# Mutating a nanobody against a Synechococcus putative transcriptional regulator

The target was a putative transcriptional regulator from Synechococcus, or possibly one domain of it.

Target sequence: MKLDDLVTFKMLRQKVGISQERLGELLGVTRQTVSEWENGKSMPTLNPVEMQRLCQILNCTLPELVEALENIKRIHRQ

Starting nanobody, numbered sequentially along the chain: QVQLQESGGGLVQAGGSLRLSCAASGQTSSIFFVGWFRQAPGKEREFVALILWPGGDTYYADSVQGRFTISRDNAETTVYLQMNSLKPEDTAVYYCAAKLLSSSGRVFGELYWGQGTQVTVSS

The two are predicted to dock like this:
Amino acid sequence: MKLDDLVTFKMLRQKVGISQERLGELLGVTRQTVSEWENGKSMPTLNPVEMQRLCQILNCTLPELVEALENIKRIHRQ
Amino acid sequence: QVQLQESGGGLVQAGGSLRLSCAASGQTSSIFFVGWFRQAPGKEREFVALILWPGGDTYYADSVQGRFTISRDNAETTVYLQMNSLKPEDTAVYYCAAKLLSSSGRVFGELYWGQGTQVTVSS
Repeated sequence: MKLDDLVTFKMLRQKVGISQERLGELLGVTRQTVSEWENGKSMPTLNPVEMQRLCQILNCTLPELVEALENIKRIHRQ
Repeated sequence: QVQLQESGGGLVQAGGSLRLSCAASGQTSSIFFVGWFRQAPGKEREFVALILWPGGDTYYADSVQGRFTISRDNAETTVYLQMNSLKPEDTAVYYCAAKLLSSSGRVFGELYWGQGTQVTVSS
């Protein structure tokens, strides 16, 4: 198993130390929307400028962000 | 640069318990998470559990959910894996590994690995 397969979207937010609410404020979405992204209930549908901003906020590249969004399925939070 | 040392492996009967320890030293302030992985003979190394430094969240592979518990001592950089209800299929070399934050705040990259500790579960 590749170890980058373990970094999830939620972990990227936790890495930078911001709340779901704060991330929502920075992106112009609700806290609930961020929560749904983190739980895999929805996928971010951002335009390219917004997606670049998300990567900058989370300090990751777009391929890393995509991998992190896919990793929700691979591990179980307890 | 971080060094990891596992301990606590051994021989145990099915249904038994073991507690593994992973002591981290070196640049431990850069740790993002520590996890446990295992490799059974003839199989690929697989994820078992991890604990995230920010917030302390824990994550588990489906095969160990409810039986294994990962924890850490916040005063020291030691991570524990409590393994309960052990089965013969849990037999493997168990490795701890650390993911570090880079100086730029990135987390993608290679893990730092310990040497491994053997766990053998007899039927």

Every structure and effect reported here came from computational prediction of the interface, not from measurement.

## G105F, V107I and L111F

In the computational screen, G105F, V107I and L111F together were predicted to weaken binding greatly relative to the starting design. In CDR3, the G105 backbone had hydrogen-bonded to target K15 and N59, V107 had rested against target V7 and K15, and L111 against target L3. The mutant could not be placed reliably. Glycine permits backbone shapes that phenylalanine resists, so loop distortion was one possible cause.

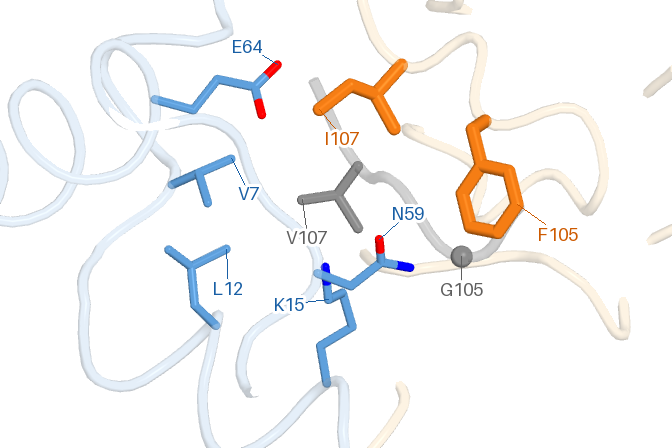
V107I and G105F laid onto the earlier pose near target V7, L12, K15, N59 and E64, with old side chains gray, new ones orange and target residues blue. The close-ups each come from a single predicted structure, whose polar contacts are dashed; the discussion ignores those that don't recur across predictions.

## L52G and S104Y

L52G with S104Y was predicted to be unfavorable for binding, so the starting design stayed. L52 in CDR2 had leaned on M11 and Q14 of a target helix, and S104 in CDR3 had made a backbone hydrogen bond to target N59. No dependable pose emerged. Removing the leucine's nonpolar surface or adding a bulky tyrosine could each have been responsible.

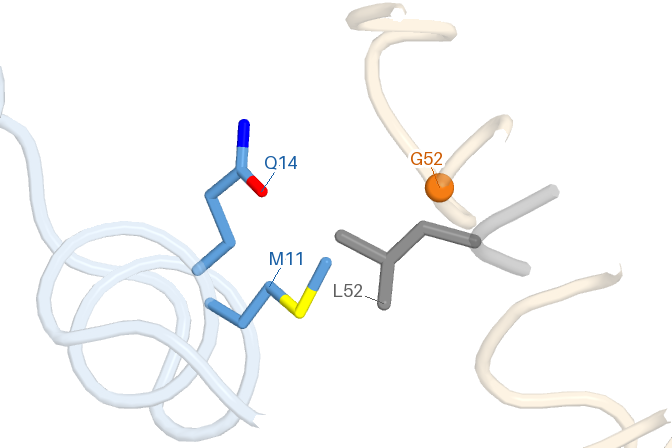
L52G beside target M11 and Q14.

## D57A and S104T

Relative to the best design so far, D57A and S104T made the modelled interaction stronger, and both were carried forward. D57 in CDR2 had formed salt bridges with target K10 and R77 and a hydrogen bond to target Q14, whereas A57 only grazed that glutamine. T104 kept the backbone bond to target N59.

Binder Y59 gained a hydrogen bond to target Q14, perhaps compensating in part, while binder L50 and F108 lost contact with target L6 and L12, respectively. With so much lost, the contacts did not readily explain the gain.

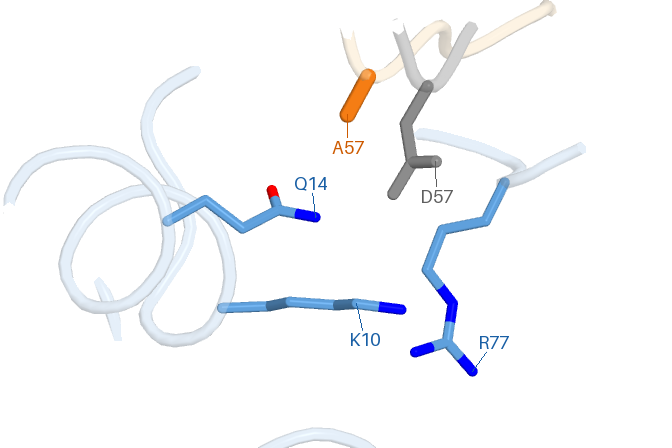
D57A beside target K10, Q14 and R77.

## F33Y and V107L

The predicted change in binding for F33Y with V107L was an increase, making this mutant the best design so far. Position 33 in CDR1 lay against target M11 with either ring. V107 had contacted target V7 and K15, and the longer leucine also reached target L12 and E64. Binder F37 and R45 lost contact with target L3, and binder Y60 lost a hydrogen bond to target Q78. Fuller packing against the target helices may have outweighed these losses, although the new tyrosine could also have contributed.

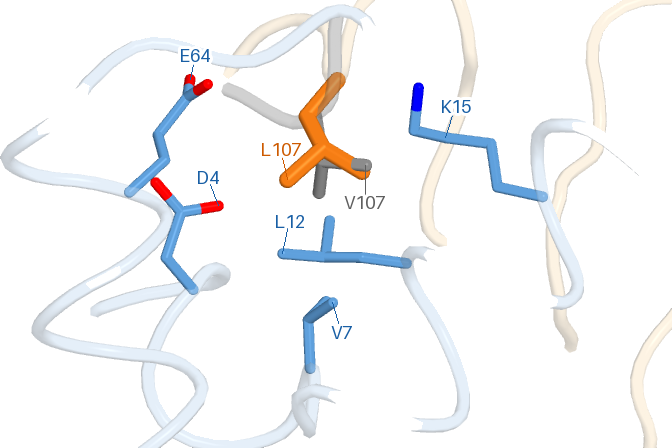
V107L among target D4, V7, L12, K15 and E64.

## Y33F, L52M and E110V

The Y33F, L52M and E110V mutant looked like a long step backward in predicted binding. The ring at position 33 moved from target M11 to target L6, M52 retained the contacts with target M11 and Q14, and CDR3 position 110 had no lasting contact before or after. Binder T58 gained a backbone hydrogen bond with target Q78, but binder L107 lost target L12 and E64. These modest changes left the size of the drop unexplained.

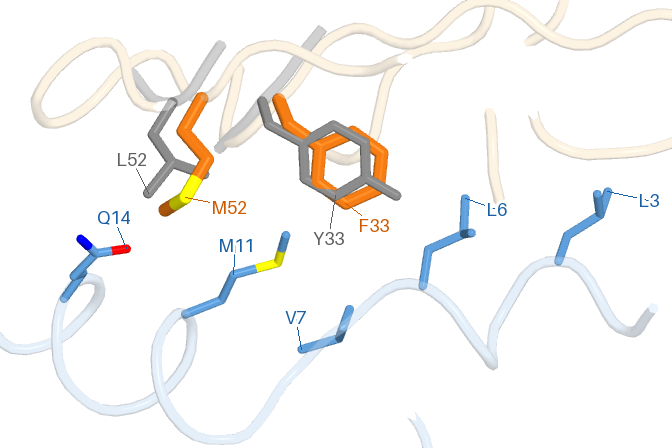
Y33F and L52M near target L3, L6, V7, M11 and Q14.

## K99L, S102R and T104G

For K99L, S102R and T104G, binding was expected to fall sharply. Of these CDR3 residues, only T104 had held a steady contact, its backbone bond to target N59. The mutant's placement was uncertain. Glycine may have loosened the loop, or relocating a positive charge may have disturbed it.

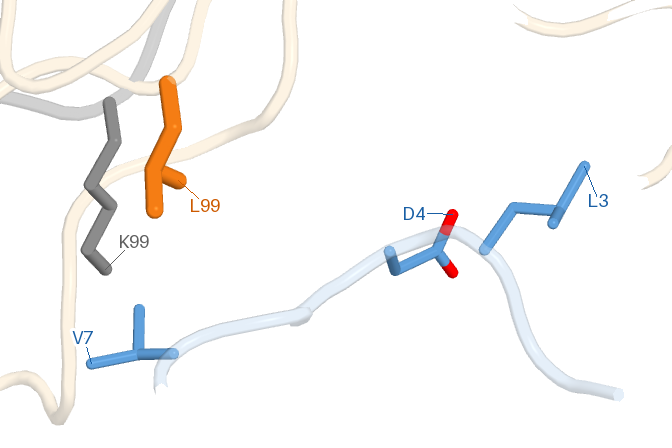
K99L near target L3, D4 and V7.

## L52Q, A57L and E110W

L52Q, A57L and E110W were predicted to weaken binding severely. L52 had packed against target M11 and Q14, A57 had brushed the same glutamine, and E110 had lacked a steady partner. No trustworthy pose remained to show new contacts. A polar amide beside target M11, or extra bulk at the other two positions, might have fitted poorly.

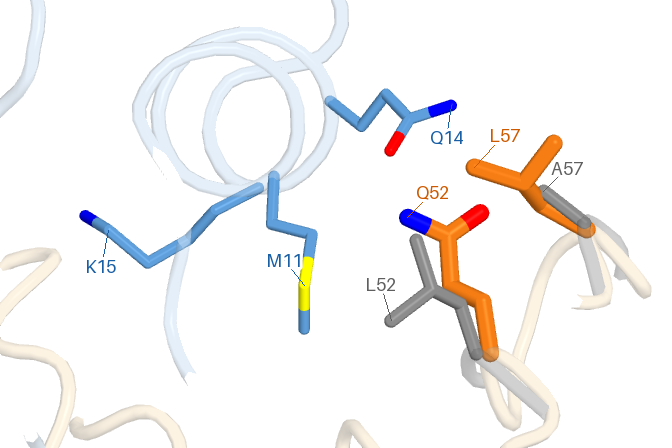
L52Q and A57L laid onto the earlier pose beside target M11, Q14 and K15.

## Y59S and L111I

Y59S with L111I was computed to be highly unfavorable for binding. Y59 in CDR2 had covered target M11 and hydrogen-bonded to target Q14, and the short serine did neither. I111 skimmed target L3, D4 and D5, where L111 had made no steady contact, and binder L107 lost target L12 and E64. Removal of the aromatic ring was a plausible cause, though it was not tested alone.

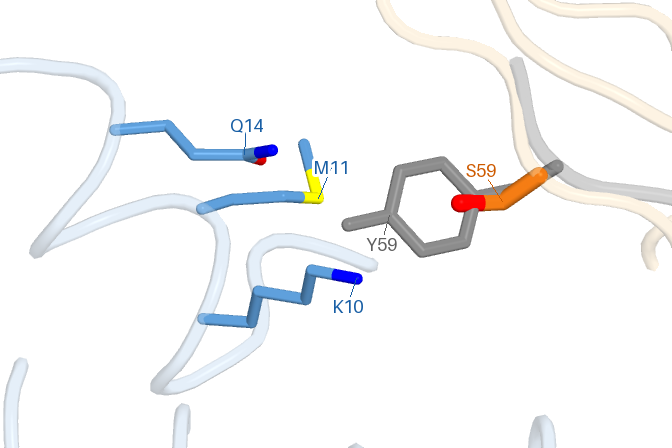
Y59S beside target K10, M11 and Q14.

## L107I and F108M

Compared with the best design so far, L107I and F108M made the predicted interaction weaker. I107 kept target V7 and K15 but no longer reached target L12 and E64. Neither F108 nor M108 engaged the target consistently. Isoleucine branches next to the backbone, as valine does, and may have suited this site less well than leucine, but an effect of M108 could not be excluded.

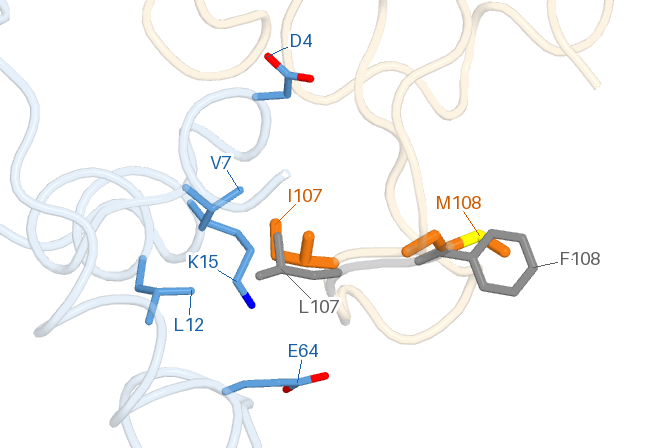
L107I and F108M near target D4, V7, L12, K15 and E64.

## Y33F, R106K and F108P

The computed change in binding for Y33F, R106K and F108P was a large decrease. Y33 had rested on target M11 and R106 in CDR3 on target N59, while F108 had no persistent partner. The mutant gave no reliable pose. Proline restricts the backbone and lacks an amide hydrogen, so it may have reshaped CDR3, although the other mutations could have shared the blame.

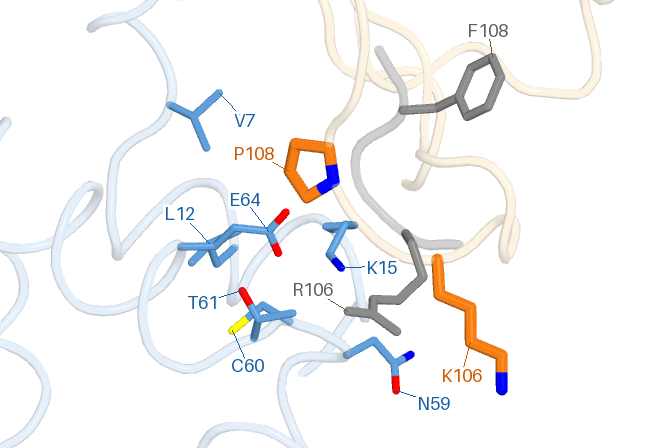
R106K and F108P near target V7, K15, N59 and E64.

## Y33F, T104S and L107V

The Y33F, T104S and L107V mutant, which restored three starting residues, looked like a setback for predicted binding. F33 gave up target M11 for a glancing contact with target V7, while S104 preserved the backbone bond to target N59. V107 only grazed target L12, K15 and E64, against which leucine had packed. Binder F37 and W113 gained contact with target L3, and binder D62 with target H76, apparently too little to offset the looser fit at positions 33 and 107.

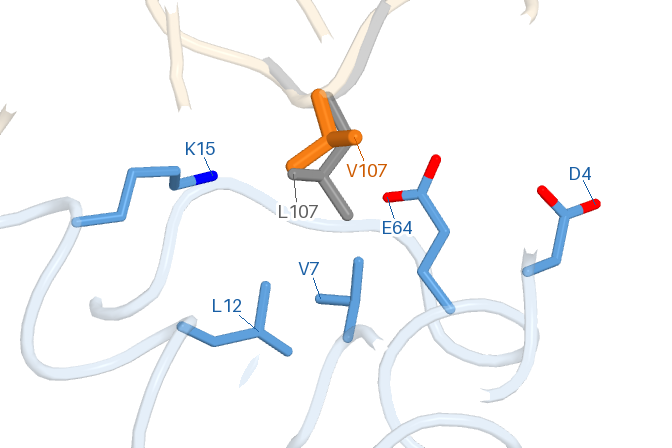
L107V among target D4, V7, L12, K15 and E64.

## E110L and L111F

For E110L with L111F, binding was expected to hold about level, and the pair was not carried forward. Position 110 remained unengaged, but F111 settled against target D4 and D5, which L111 had not. Binder R45 gained target L3, binder K99 gained target V7, and binder R106 formed a salt bridge with target E64. Meanwhile binder L52 lost target Q14, and binder Y59 lost target M11 and Q14. The gains seemed to cancel against these CDR2 losses.

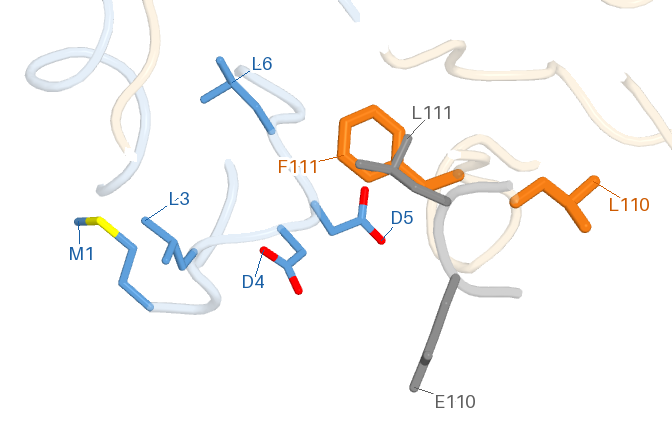
L111F and E110L near target M1, L3, D4, D5 and L6.

## P54N and G109S

In the screen, P54N and G109S were predicted to weaken binding. P54 in CDR2 had lightly touched target Q14, and N54 had no steady contact. In CDR3, S109 brushed target D4, where glycine had been unengaged.

Binder T58 gained a backbone bond with target Q78, and binder Y59 and K99 met target H76 and V7, respectively, but binder L107 lost target L12 and E64. These mixed changes gave no clear explanation, though replacing proline and glycine could have altered both loops.

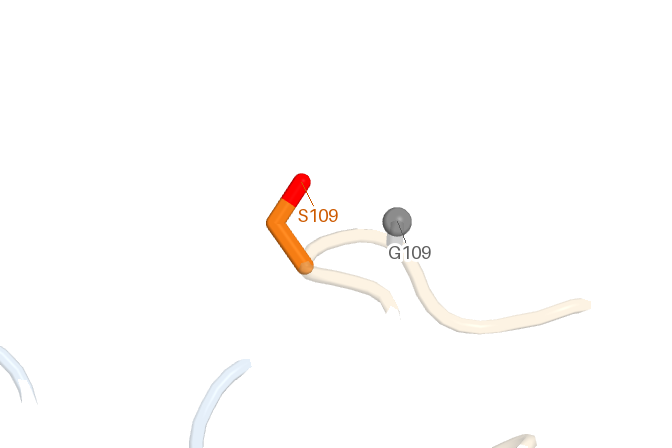
G109S, with no target residue close enough to be drawn.

## F32W, R106K and L111I

F32W, R106K and L111I were modelled as strongly unfavorable for binding. F32 in CDR1 had nestled against target V7, M11 and K15, R106 had contacted target N59, and L111 had lacked a steady partner. The mutant could not be positioned with confidence. Tryptophan might have been too large for the phenylalanine's site, but both accompanying mutations had also appeared in earlier steep declines.

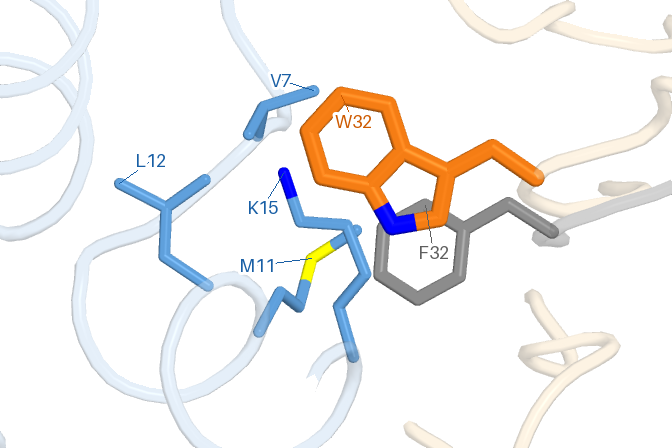
F32W beside target V7, M11, L12 and K15.

## R106E and L111I

Against the best design so far, R106E and L111I made the predicted interaction far weaker. Of the two original residues, only R106 had a steady contact, with target N59, and the mutant's pose was unresolved. Reversing the charge near target E64 may have caused repulsion, although L111I again confounded the comparison.

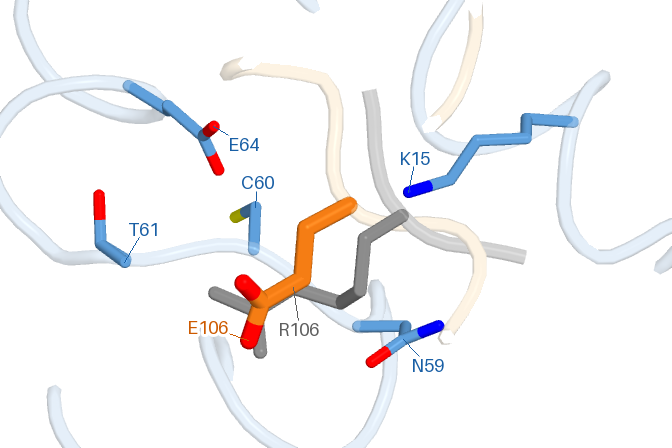
R106E near target K15, N59, C60, T61 and E64.

## L52T, P54G and A57D

The predicted change in binding for L52T, P54G and A57D was an increase, and all three CDR2 mutations were kept. T52 only grazed target M11, where leucine had packed against target M11 and Q14. G54 lost proline's light touch on target Q14, and the restored D57 exchanged a similar touch for a salt bridge with target K10.

The pose shifted. Binder F37 and R45 regained target L3, and binder T58 made a backbone bond with target Q78, while binder Y59 lost its hydrogen bond to target Q14 and binder L107 lost target L12 and E64. A less bulky, more flexible CDR2 may have let the salt bridge and framework contacts form together. Aspartate had been removed in one improvement and restored in another, so its value possibly depended on its neighbors.

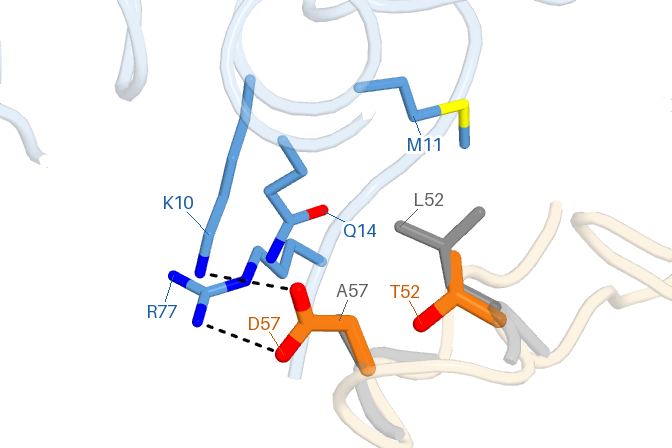
A57D and L52T near target K10, M11, Q14 and R77, with the old binder laid onto the new pose.

## The final design

This last mutant was the best overall, differing from the start by F33Y, L52T, P54G, S104T and V107L. Its predicted binding was far better than the starting design's, and its interface was modelled with confidence.

Final sequence: QVQLQESGGGLVQAGGSLRLSCAASGQTSSIFYVGWFRQAPGKEREFVALITWGGGDTYYADSVQGRFTISRDNAETTVYLQMNSLKPEDTAVYYCAAKLLSSTGRLFGELYWGQGTQVTVSS

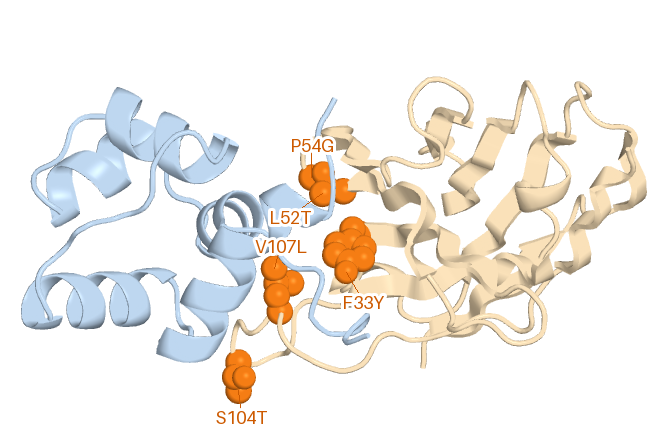
The whole final complex, with the target pale blue, the binder pale orange and side chains that differ from the start as orange spheres.

## What the target wanted from a binder

The predictions favored aromatic and nonpolar side chains around target M11 and K15, supplied by binder F32, Y33, L50, Y59, L101 and L107. Designs with Y33 and L107 fared best, although neither was tested alone, and the final Y33 also hydrogen-bonded to the backbone of target L6. Binder F37, R45, F47, L111 and W113 covered the nonpolar patch at target L3 and L6.

Polar contacts surrounded this core. Acidic binder D57 paired with target K10, and basic binder R106 with target E64. Backbone hydrogen bonds joined binder T58 and Y60 to target Q78 and H76, and the small binder residues T104 and G105 to target N59.

The predictions disfavored combinations that put larger rings at binder positions 32, 104 or 105, removed the ring of Y59 or F108, replaced R106, or included L111I. At binder position 52, leucine and threonine appeared in favored designs, whereas glycine, methionine and glutamine did not. Because every mutant carried several mutations, these preferences remained inferences about individual residues.